User: The target is shikimate kinase from Rhodocytophaga.

Target sequence: MRIYLVGMPGSGKSTMGKALARLLQYTFIDLDDRIISQEGMSIAQIFEQKGENYFREAEKQALQATFEEQNILVATGGGTPCFFDNMEQINAQGTSIFLNIPLKQIAGRLSPEKNKKIIRPLFDGKSEEQIKESLQLMWEKRFPFYKQAHLHITSPQTKPEKVMEMLLKTNY

Starting minibinder: QDEDEEEEEEYERAFELYARFFSRAKARGASPDILITGFEVFLRALERDLDAEALERFFRRLEREAQ

Modelled complex:
């Protein structure tokens, strides 16, 4: 079986994905890590040096390569479902799970104060407001793709064991 | 310890670069797509091996494309 996690940046796809893969004894795949490994450069470098169209094509190819694998759990990038026919292919080739975490909680996770590497006195409120506005803009554009997922998780407290239970009911 | 201070400075710079990009793009009336792309690359940089120089060059490129 192939399982794909979709959702906003900061929704916990990697954390949930690793835990769920452990419970299922599946291989965990972070799609961005595969892109970085194949390109030999960071995501920012790819966008800066080769542009967005190049990145989206590399992202599509990395996604398509997972369709040849079995017993995998893939954490997709926040934009992965939103380009080409990627969301349709995800739903045809596997089971998709949308981590639909409230934007307020995502904003809290992305705050410089919540990032343990940033000292509080150096943070001002401007970054927090800009993050919230950016999250809202991104949500409005991307939600139509995320909502197509087979399974939807709406509580940030949902445990991986519960998600596995939902997943097994859907596939049996 | 020196690595912790350098990493912290890199994160602070990334947030400064993002704030500057957002403010400039917003003031110029950039499309939501430009703002979303800038935000996406910023977040991906924070989650991985952060490269503030590449991020800065990316924002400059994105601002030029937005005109």
């Amino acid at each position: 079986m192939r399982i794909y996690l979709v959702g906003m940046p900061g929704s916990g796809k990697s954390t949930m994905g690793k835990a769920l893969a452990r419970l299922l004894q599946y291989t965990f795949i972070d799609l961005d890590d595969r892109i970085i490994s194949q390109e030999g450069m960071s995501i920012a470098q790819i966008f800066e040096q080769k542009g967005e169209n190049y990145f989206r094509e590399a992202e599509k190819q990395a996604l398509q390569a997972t369709f040849e694998e079995q017993n995998i759990l893939v954490a997709t990038g926040g934009g992965t479902p939103c380009f080409f026919d990627n969301m349709e292919q995800i739903n045809a080739q596997g089971t998709s799970i949308f981590l639909n975490i409230p934007l307020k909680q995502i904003a809290g996770r992305l705050s410089p104060e919540k990032n343990k590497k940033i000292i509080r006195p150096l943070f001002d409120g401007k970054s927090e407001e800009q993050i919230k506005e950016s999250l809202q803009l991104m949500w409005e554009k991307r939600f139509p793709f995320y909502k197509q997922a087979h399974l939807h998780i709406t509580s940030p407290q949902t445990k991986p064991e519960k998600v596995m239970e939902m997943l097994l009911k859907t596939n049996y | 310890q020196d690595e912790d201070e350098e990493e912290e400075e890199e994160y602070e710079r990334a947030f400064e670069l993002y704030a500057r990009f957002f403010s400039r793009a917003k003031a110029r009336g950039a499309s939501p797509d430009i703002l979303i792309t800038g935000f996406e690359v910023f977040l991906r940089a924070l989650e991985r091996d952060l490269d503030a120089e590449a991020l800065e060059r990316f924002f400059r490129r994105l601002e030029r494309e937005a005109q």

All structures and binding effects here come from evaluating computer-built interfaces, not from measurement.

What happens in the first round, with R44Y and L46I in the binder's second helix?

Advisor: The pair is predicted to strengthen binding and becomes the template. Binder Arg44 forms salt bridges with target Asp32 and Glu59 but sits near the target's positive Arg56. Tyr44 gives up those bridges, hydrogen-bonds to Asp32 and still rests against target Ile43 and Phe55. A neutral ring may suit this mix of charges and hydrophobic groups. Ile46 grazes target Leu110, where leucine has no lasting contact, so either edit could contribute.

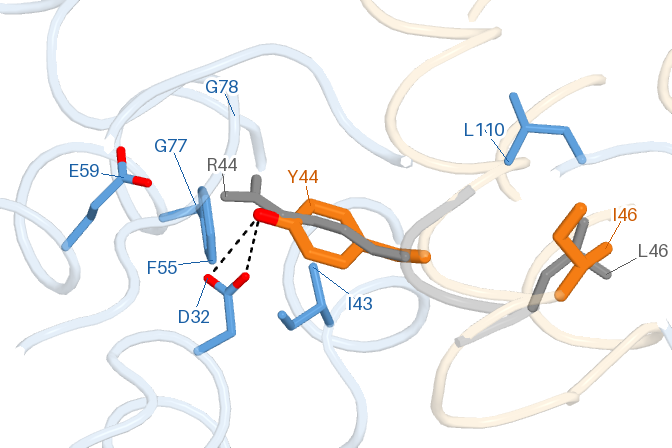
R44Y and L46I near target Asp32, Ile43, Phe55 and Leu110, with old side chains gray, new ones orange and target residues blue. In every panel, a dashed line is a polar contact in that particular model; the text follows the consensus of the predictions, so the two can differ.

User: What about D33M and V41F, in the same helix?

Advisor: Predicted affinity is essentially unchanged, so the template stays. Binder Met33 loses aspartate's salt bridge to target Lys141. Phe41 keeps valine's contacts with target Ala44 and Phe47 and also reaches Glu48. The loss and gain may cancel, or both may matter little.

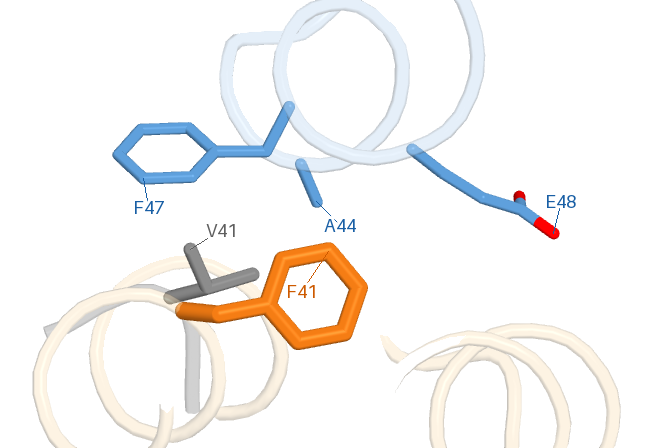
V41F beside target Ala44, Phe47 and Glu48.

User: And E16H with K26I, in the first helix?

Advisor: The calculation has no preference, and neither edit is kept. Binder position 16 makes no lasting target contact with either side chain. Ile26 gives up lysine's salt bridge to target Glu133, which suggests that this charge pair is dispensable.

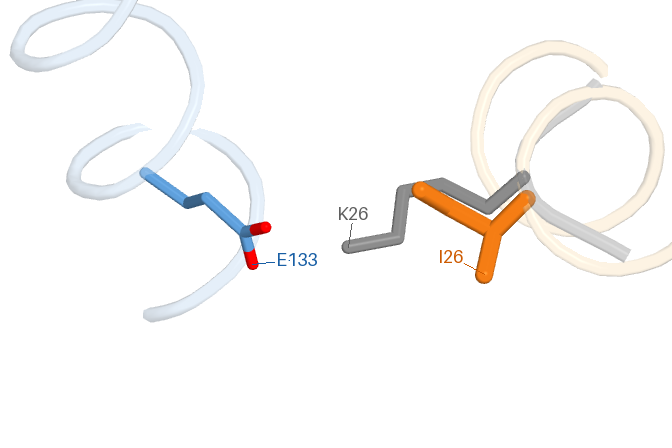
K26I with target Glu133.

User: How do S23H in the first helix and D51I in the loop after the second fare?

Advisor: They are expected to reduce affinity and are dropped. Binder Ser23 hydrogen-bonds to target Gln130, which His23 only brushes. Ile51 lies more fully against target Gln45 than aspartate does, but offers that polar side chain no hydrogen-bonding partner. Either the lost bond or a hydrophobic residue in the loop could be responsible.

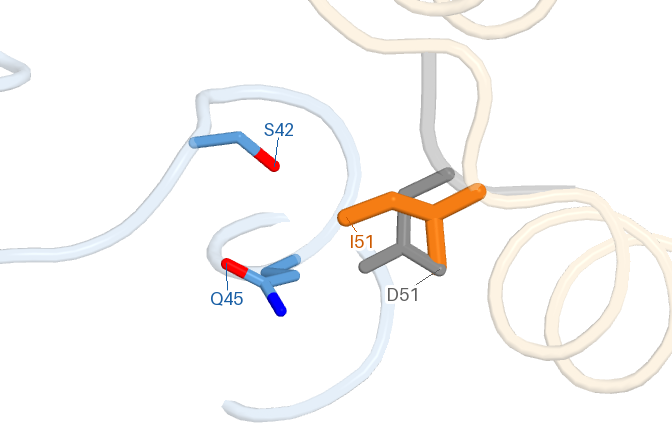
D51I near target Ser42 and Gln45.

User: What do E12D in the first helix and R57E in the third do?

Advisor: Predicted binding holds level, and the template is retained. Binder Asp12 trades glutamate's contact with target Leu122 for a salt bridge to Arg120. Meanwhile, Glu57 replaces arginine's salt bridge to target Glu48 with a like-charge encounter. One electrostatic change may offset the other.

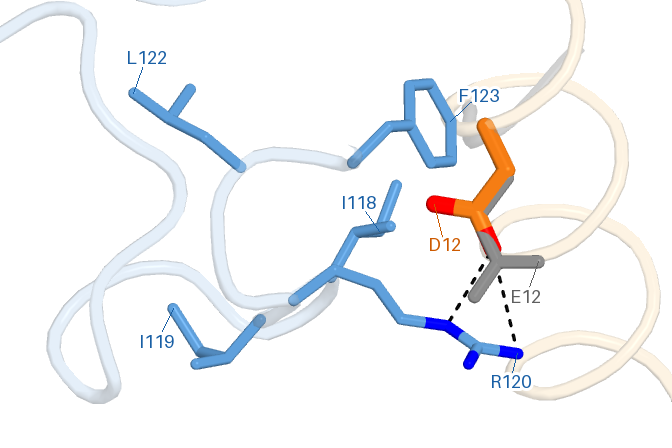
E12D near target Arg120 and Leu122.

User: Suppose two first-helix rings become isoleucines, F15I and F22I?

Advisor: The complex is predicted to be about as stable, so the template stands. Binder Ile15 keeps target Phe123 as a neighbor and exchanges Pro112 for Leu122. Ile22 still meets target Gln130 but no longer Glu133. Neither position seems to require an aromatic ring.

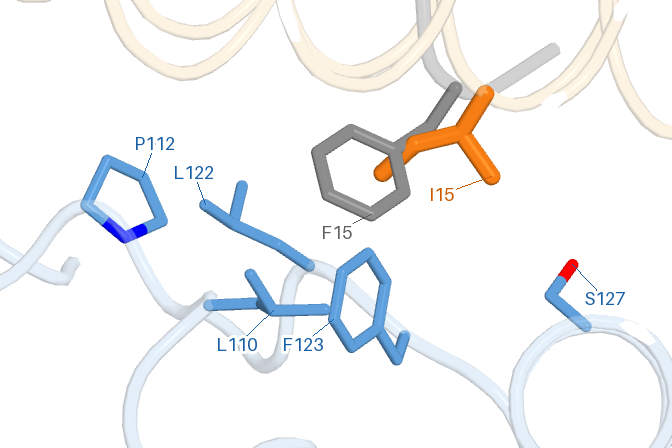
F15I among target Pro112, Leu122 and Phe123.

User: What about E8I in the first helix and E40H in the second?

Advisor: This pair is predicted to destabilize the complex and is discarded. Binder Ile8 touches target Ile118 just as glutamate does. Glu40, however, forms salt bridges with target Arg56 and Arg142, and mostly neutral His40 only skims them. Losing that charge pairing is the likelier cause, although the edits come together.

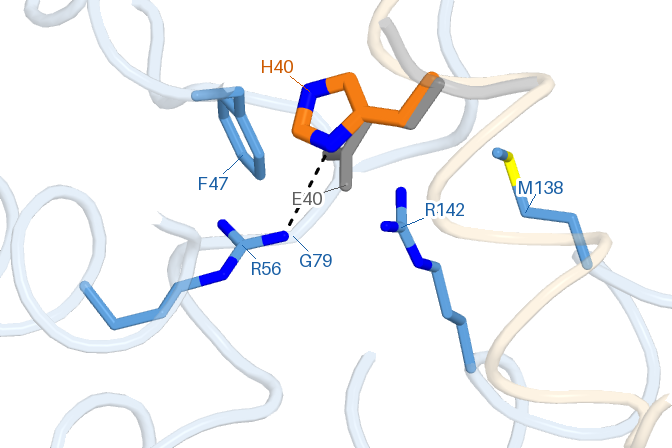
E40H among target Phe47, Arg56, Met138 and Arg142.

User: And S23D in the first helix with T37L in the second?

Advisor: No real change in affinity is expected, and the template stays. Binder Asp23 preserves serine's hydrogen bond to target Gln130. Leu37 still leans on target Phe47 and replaces threonine's hydrogen bond to Glu52 with simple contact, so that bond appears optional.

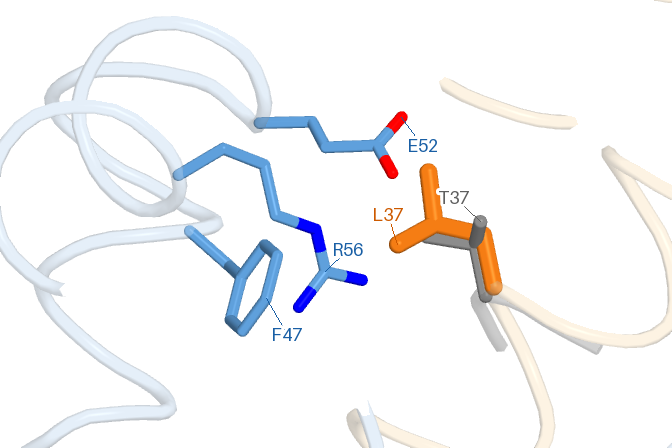
T37L beside target Phe47 and Glu52.

User: What comes of F15Y in the first helix and E40M in the second?

Advisor: Predicted affinity decreases, so both are left behind. Binder Tyr15 gains a hydrogen bond to the backbone of target Leu110, keeps Pro112, and swaps Phe123 for Ile118 and Ile131. Met40 lies against target Phe47 and Arg56 but cannot form salt bridges. A second setback involving binder Glu40 suggests that nonpolar contact does not replace its charge.

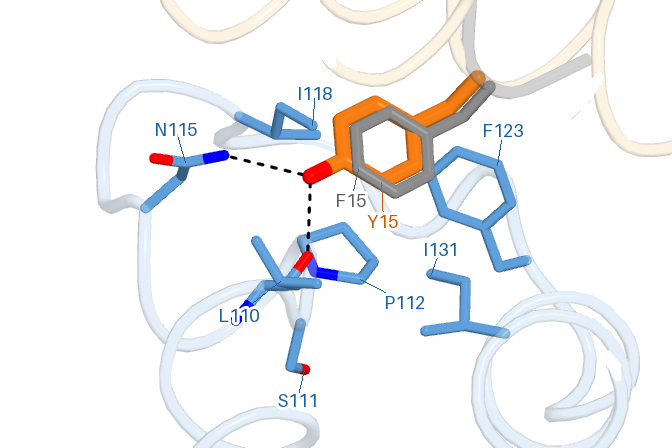
F15Y near target Leu110, Pro112, Ile118 and Ile131.

User: How about I36T and R48E, both in the second helix?

Advisor: They are neither favored nor disfavored by the calculation and are not adopted. Binder Thr36 keeps target Met138 and Lys141 but loses Leu137. Arg48 pairs with the target's acidic Asp30, Asp32 and Asp33, whereas Glu48 hydrogen-bonds to target Ser42 and the backbone of Ile43 and Ala44. These new partners may explain why the charge reversal is tolerated.

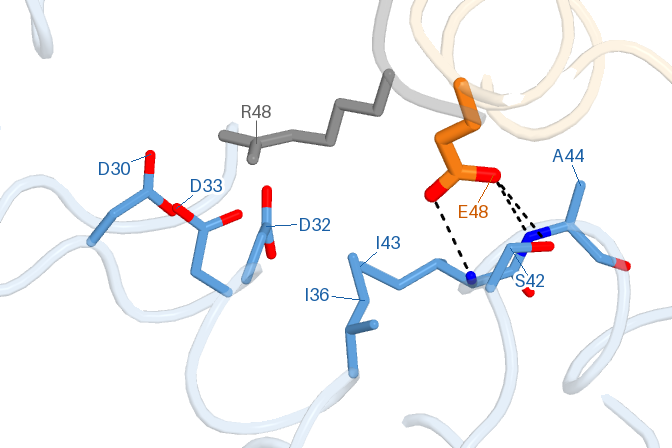
R48E with target Asp30, Asp32, Asp33, Ser42, Ile43 and Ala44.

User: What if methionine goes into the first and third helices, with E8M and F58M?

Advisor: Predicted affinity stays about the same, as does the template. Binder Met8 touches target Ile119 in place of Ile118. Met58 covers target Phe47 and Glu48 as phenylalanine does, so a flexible hydrophobic chain seems an adequate substitute.

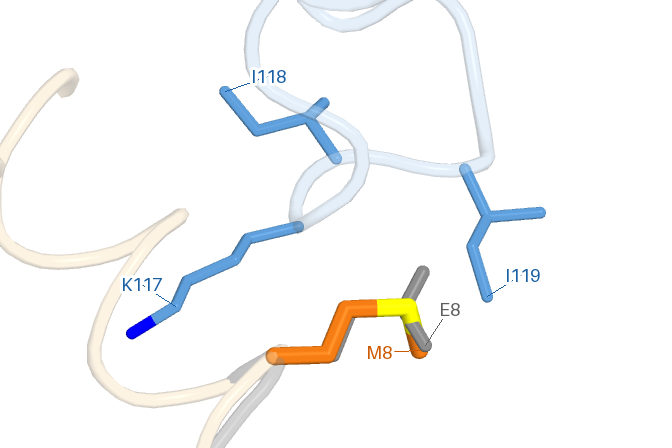
E8M near target Lys117, Ile118 and Ile119.

User: And F22S in the first helix with T37A in the second?

Advisor: The calculation rates this level with the template, which is kept. Binder Ser22 loses target Glu133 and scarcely reaches Gln130. Ala37 loses target Phe47 and the hydrogen bond to Glu52. So much contact vanishing at no evident cost suggests that both positions contribute little.

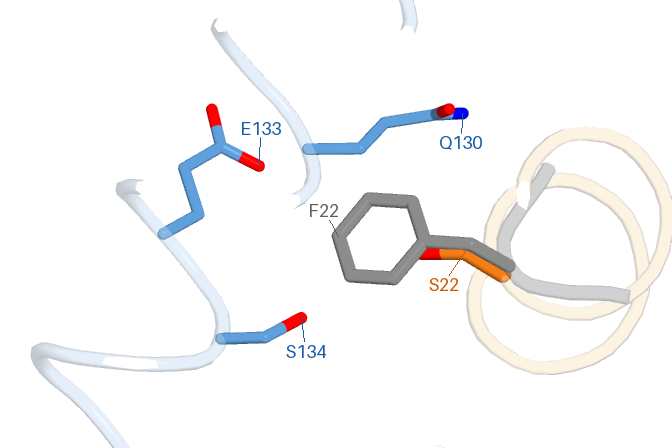
F22S near target Gln130 and Glu133.

User: What do E40L in the second helix and D51L in the following loop do?

Advisor: They are strongly disfavored by the calculation and are dropped. The variant has no reliable predicted placement on the target, so its contacts are unknown. Leucine cannot reproduce binder Glu40's bridges to target Arg56 and Arg142, and it replaces the charged loop residue near target Gln45. Both positions figure in earlier setbacks, but their shares cannot be separated.

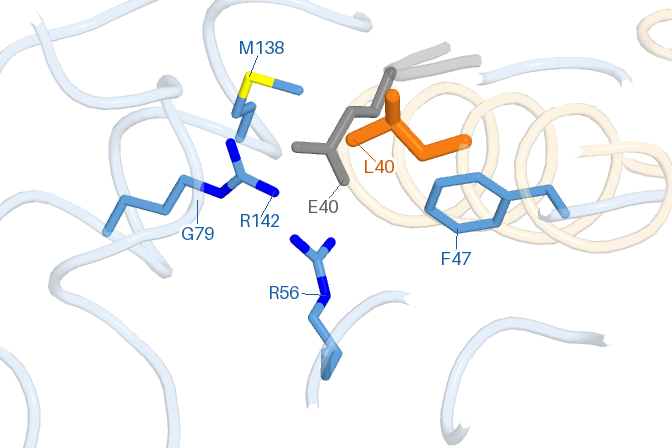
E40L laid onto the earlier design's pose, near target Arg56 and Arg142.

User: What about P32D and A45V, in the second helix?

Advisor: Together they are expected to enhance affinity, and they join the template. Neither binder Pro32 nor Ala45 has a lasting target contact. The binder's new Asp32 rests against target Leu137 and Lys141, while Val45 lightly touches target Ala44. Aspartate suits the start of a helix and a lysine neighbor, although no salt bridge appears. The added contact may help, but neither edit can be credited alone.

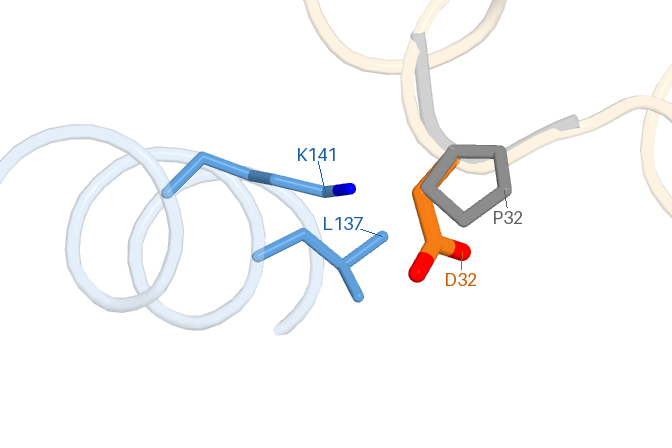
P32D beside target Leu137 and Lys141.

User: How do I36V and R48K, in that same helix, compare with the new template?

Advisor: Predicted binding is about equal, so they are not carried forward. Binder Val36 still reaches target Leu137, Met138 and Lys141. Lys48 keeps the salt bridges to target Asp30 and Asp33 but loses target Asp32. Both substitutions preserve the side chain's character, which probably suffices.

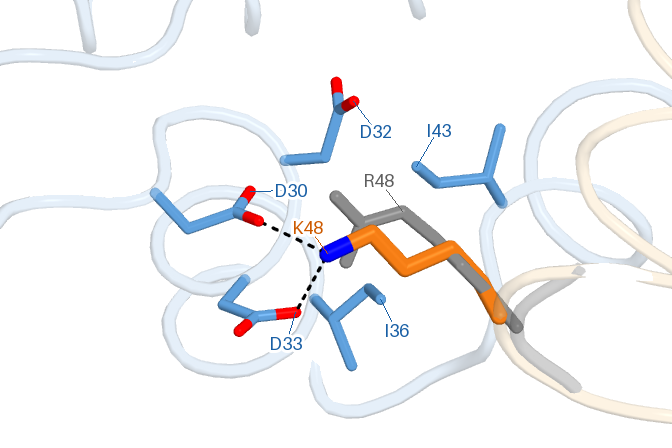
R48K facing target Asp30, Asp32 and Asp33.

User: And I36V with A19F, in the first helix?

Advisor: No shift in affinity is expected, and the template holds. Binder Phe19 spreads across target Ser127, Gln130 and Ile131, where alanine makes only glancing contact. However, binder Phe39 loses Ile131, and Val36 keeps target Leu137 and Met138 but not Lys141. Contact may be redistributed more than gained.

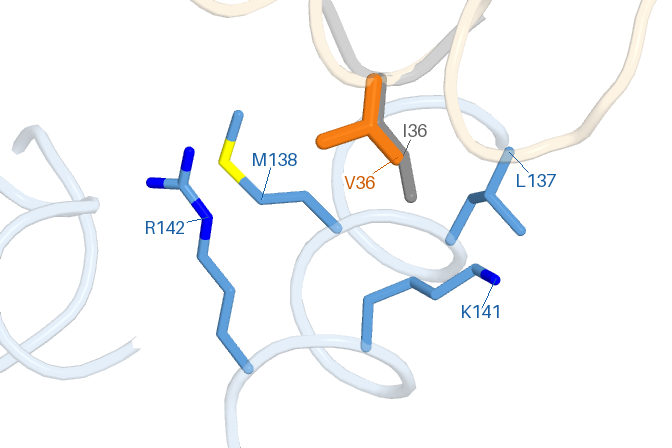
I36V near target Leu137, Met138 and Lys141.

User: What happens with F15R and F22L in the first helix?

Advisor: The complex is predicted to be similarly stable, so the template remains. Binder Arg15 lies against target Pro112 as phenylalanine does, perhaps using its aliphatic stem. Leu22 keeps target Gln130 but loses Glu133. Binder Ser23 also loses its hydrogen bond to Gln130, casting doubt on that bond as the cause of the S23H and D51I setback.

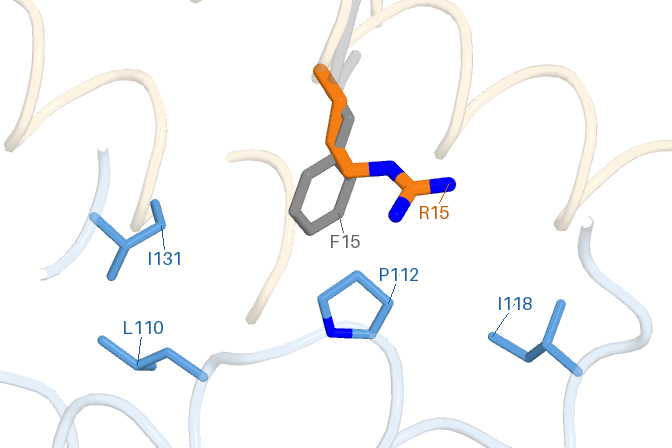
F15R near target Pro112.

User: And E7K with F22Y, also in the first helix?

Advisor: Predicted affinity hardly moves, and neither is kept. Binder Lys7 loses glutamate's salt bridge to target Lys117. Tyr22 stays against target Gln130 and hydrogen-bonds to Glu133, while binder Lys26 loses its bridge to that residue. These polar contacts appear exchangeable.

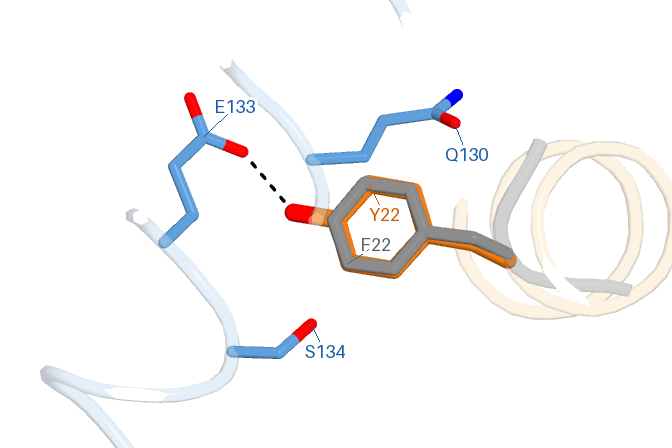
F22Y beside target Gln130 and Glu133.

User: Which design comes out best, and what does this target want from a binder?

Advisor: The best carries R44Y, L46I, P32D and A45V. It is predicted to bind far more strongly than the starting design, with a confidently modelled interface.

Best design: QDEDEEEEEEYERAFELYARFFSRAKARGASDDILITGFEVFLYVIERDLDAEALERFFRRLEREAQ

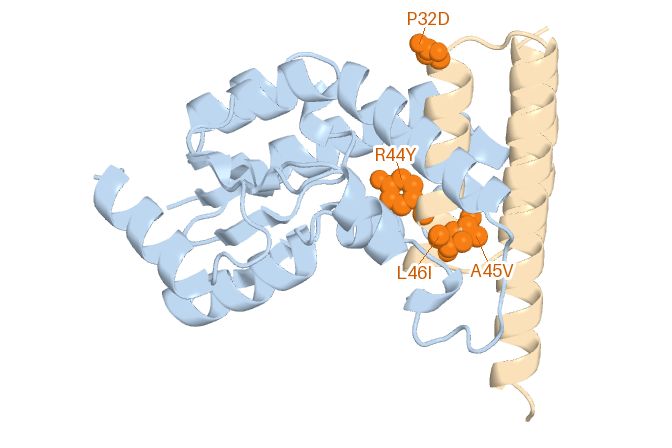
The whole final complex, with the target pale blue, the binder pale orange and side chains that differ from the start as orange spheres.

The binder's second helix carries much of the interface. Above all, the predictions favor keeping its acidic Glu40 between target Arg56 and Arg142. They also favor Tyr44 against target Asp32 and Ile43, introduced with Ile46, and binder Asp32 beside target Leu137 and Lys141, introduced with Val45.

Binder Leu35, Phe39 and Leu43 provide hydrophobic contact with target Leu137, Met138 and Leu110, respectively, and binder Tyr18 hydrogen-bonds to target Ser134. None is varied, so their importance is inferred from the structure alone.

The predictions leave more freedom elsewhere on the binder. Position 36 accepts small branched side chains, 58 accepts methionine, and 22 and 37 tolerate varied sizes. Position 48 can be positive toward the target's aspartates or acidic toward its Ser42.

They disfavor removing the charge at binder position 40 and placing a hydrophobic residue at loop position 51, though each change appears only alongside another edit.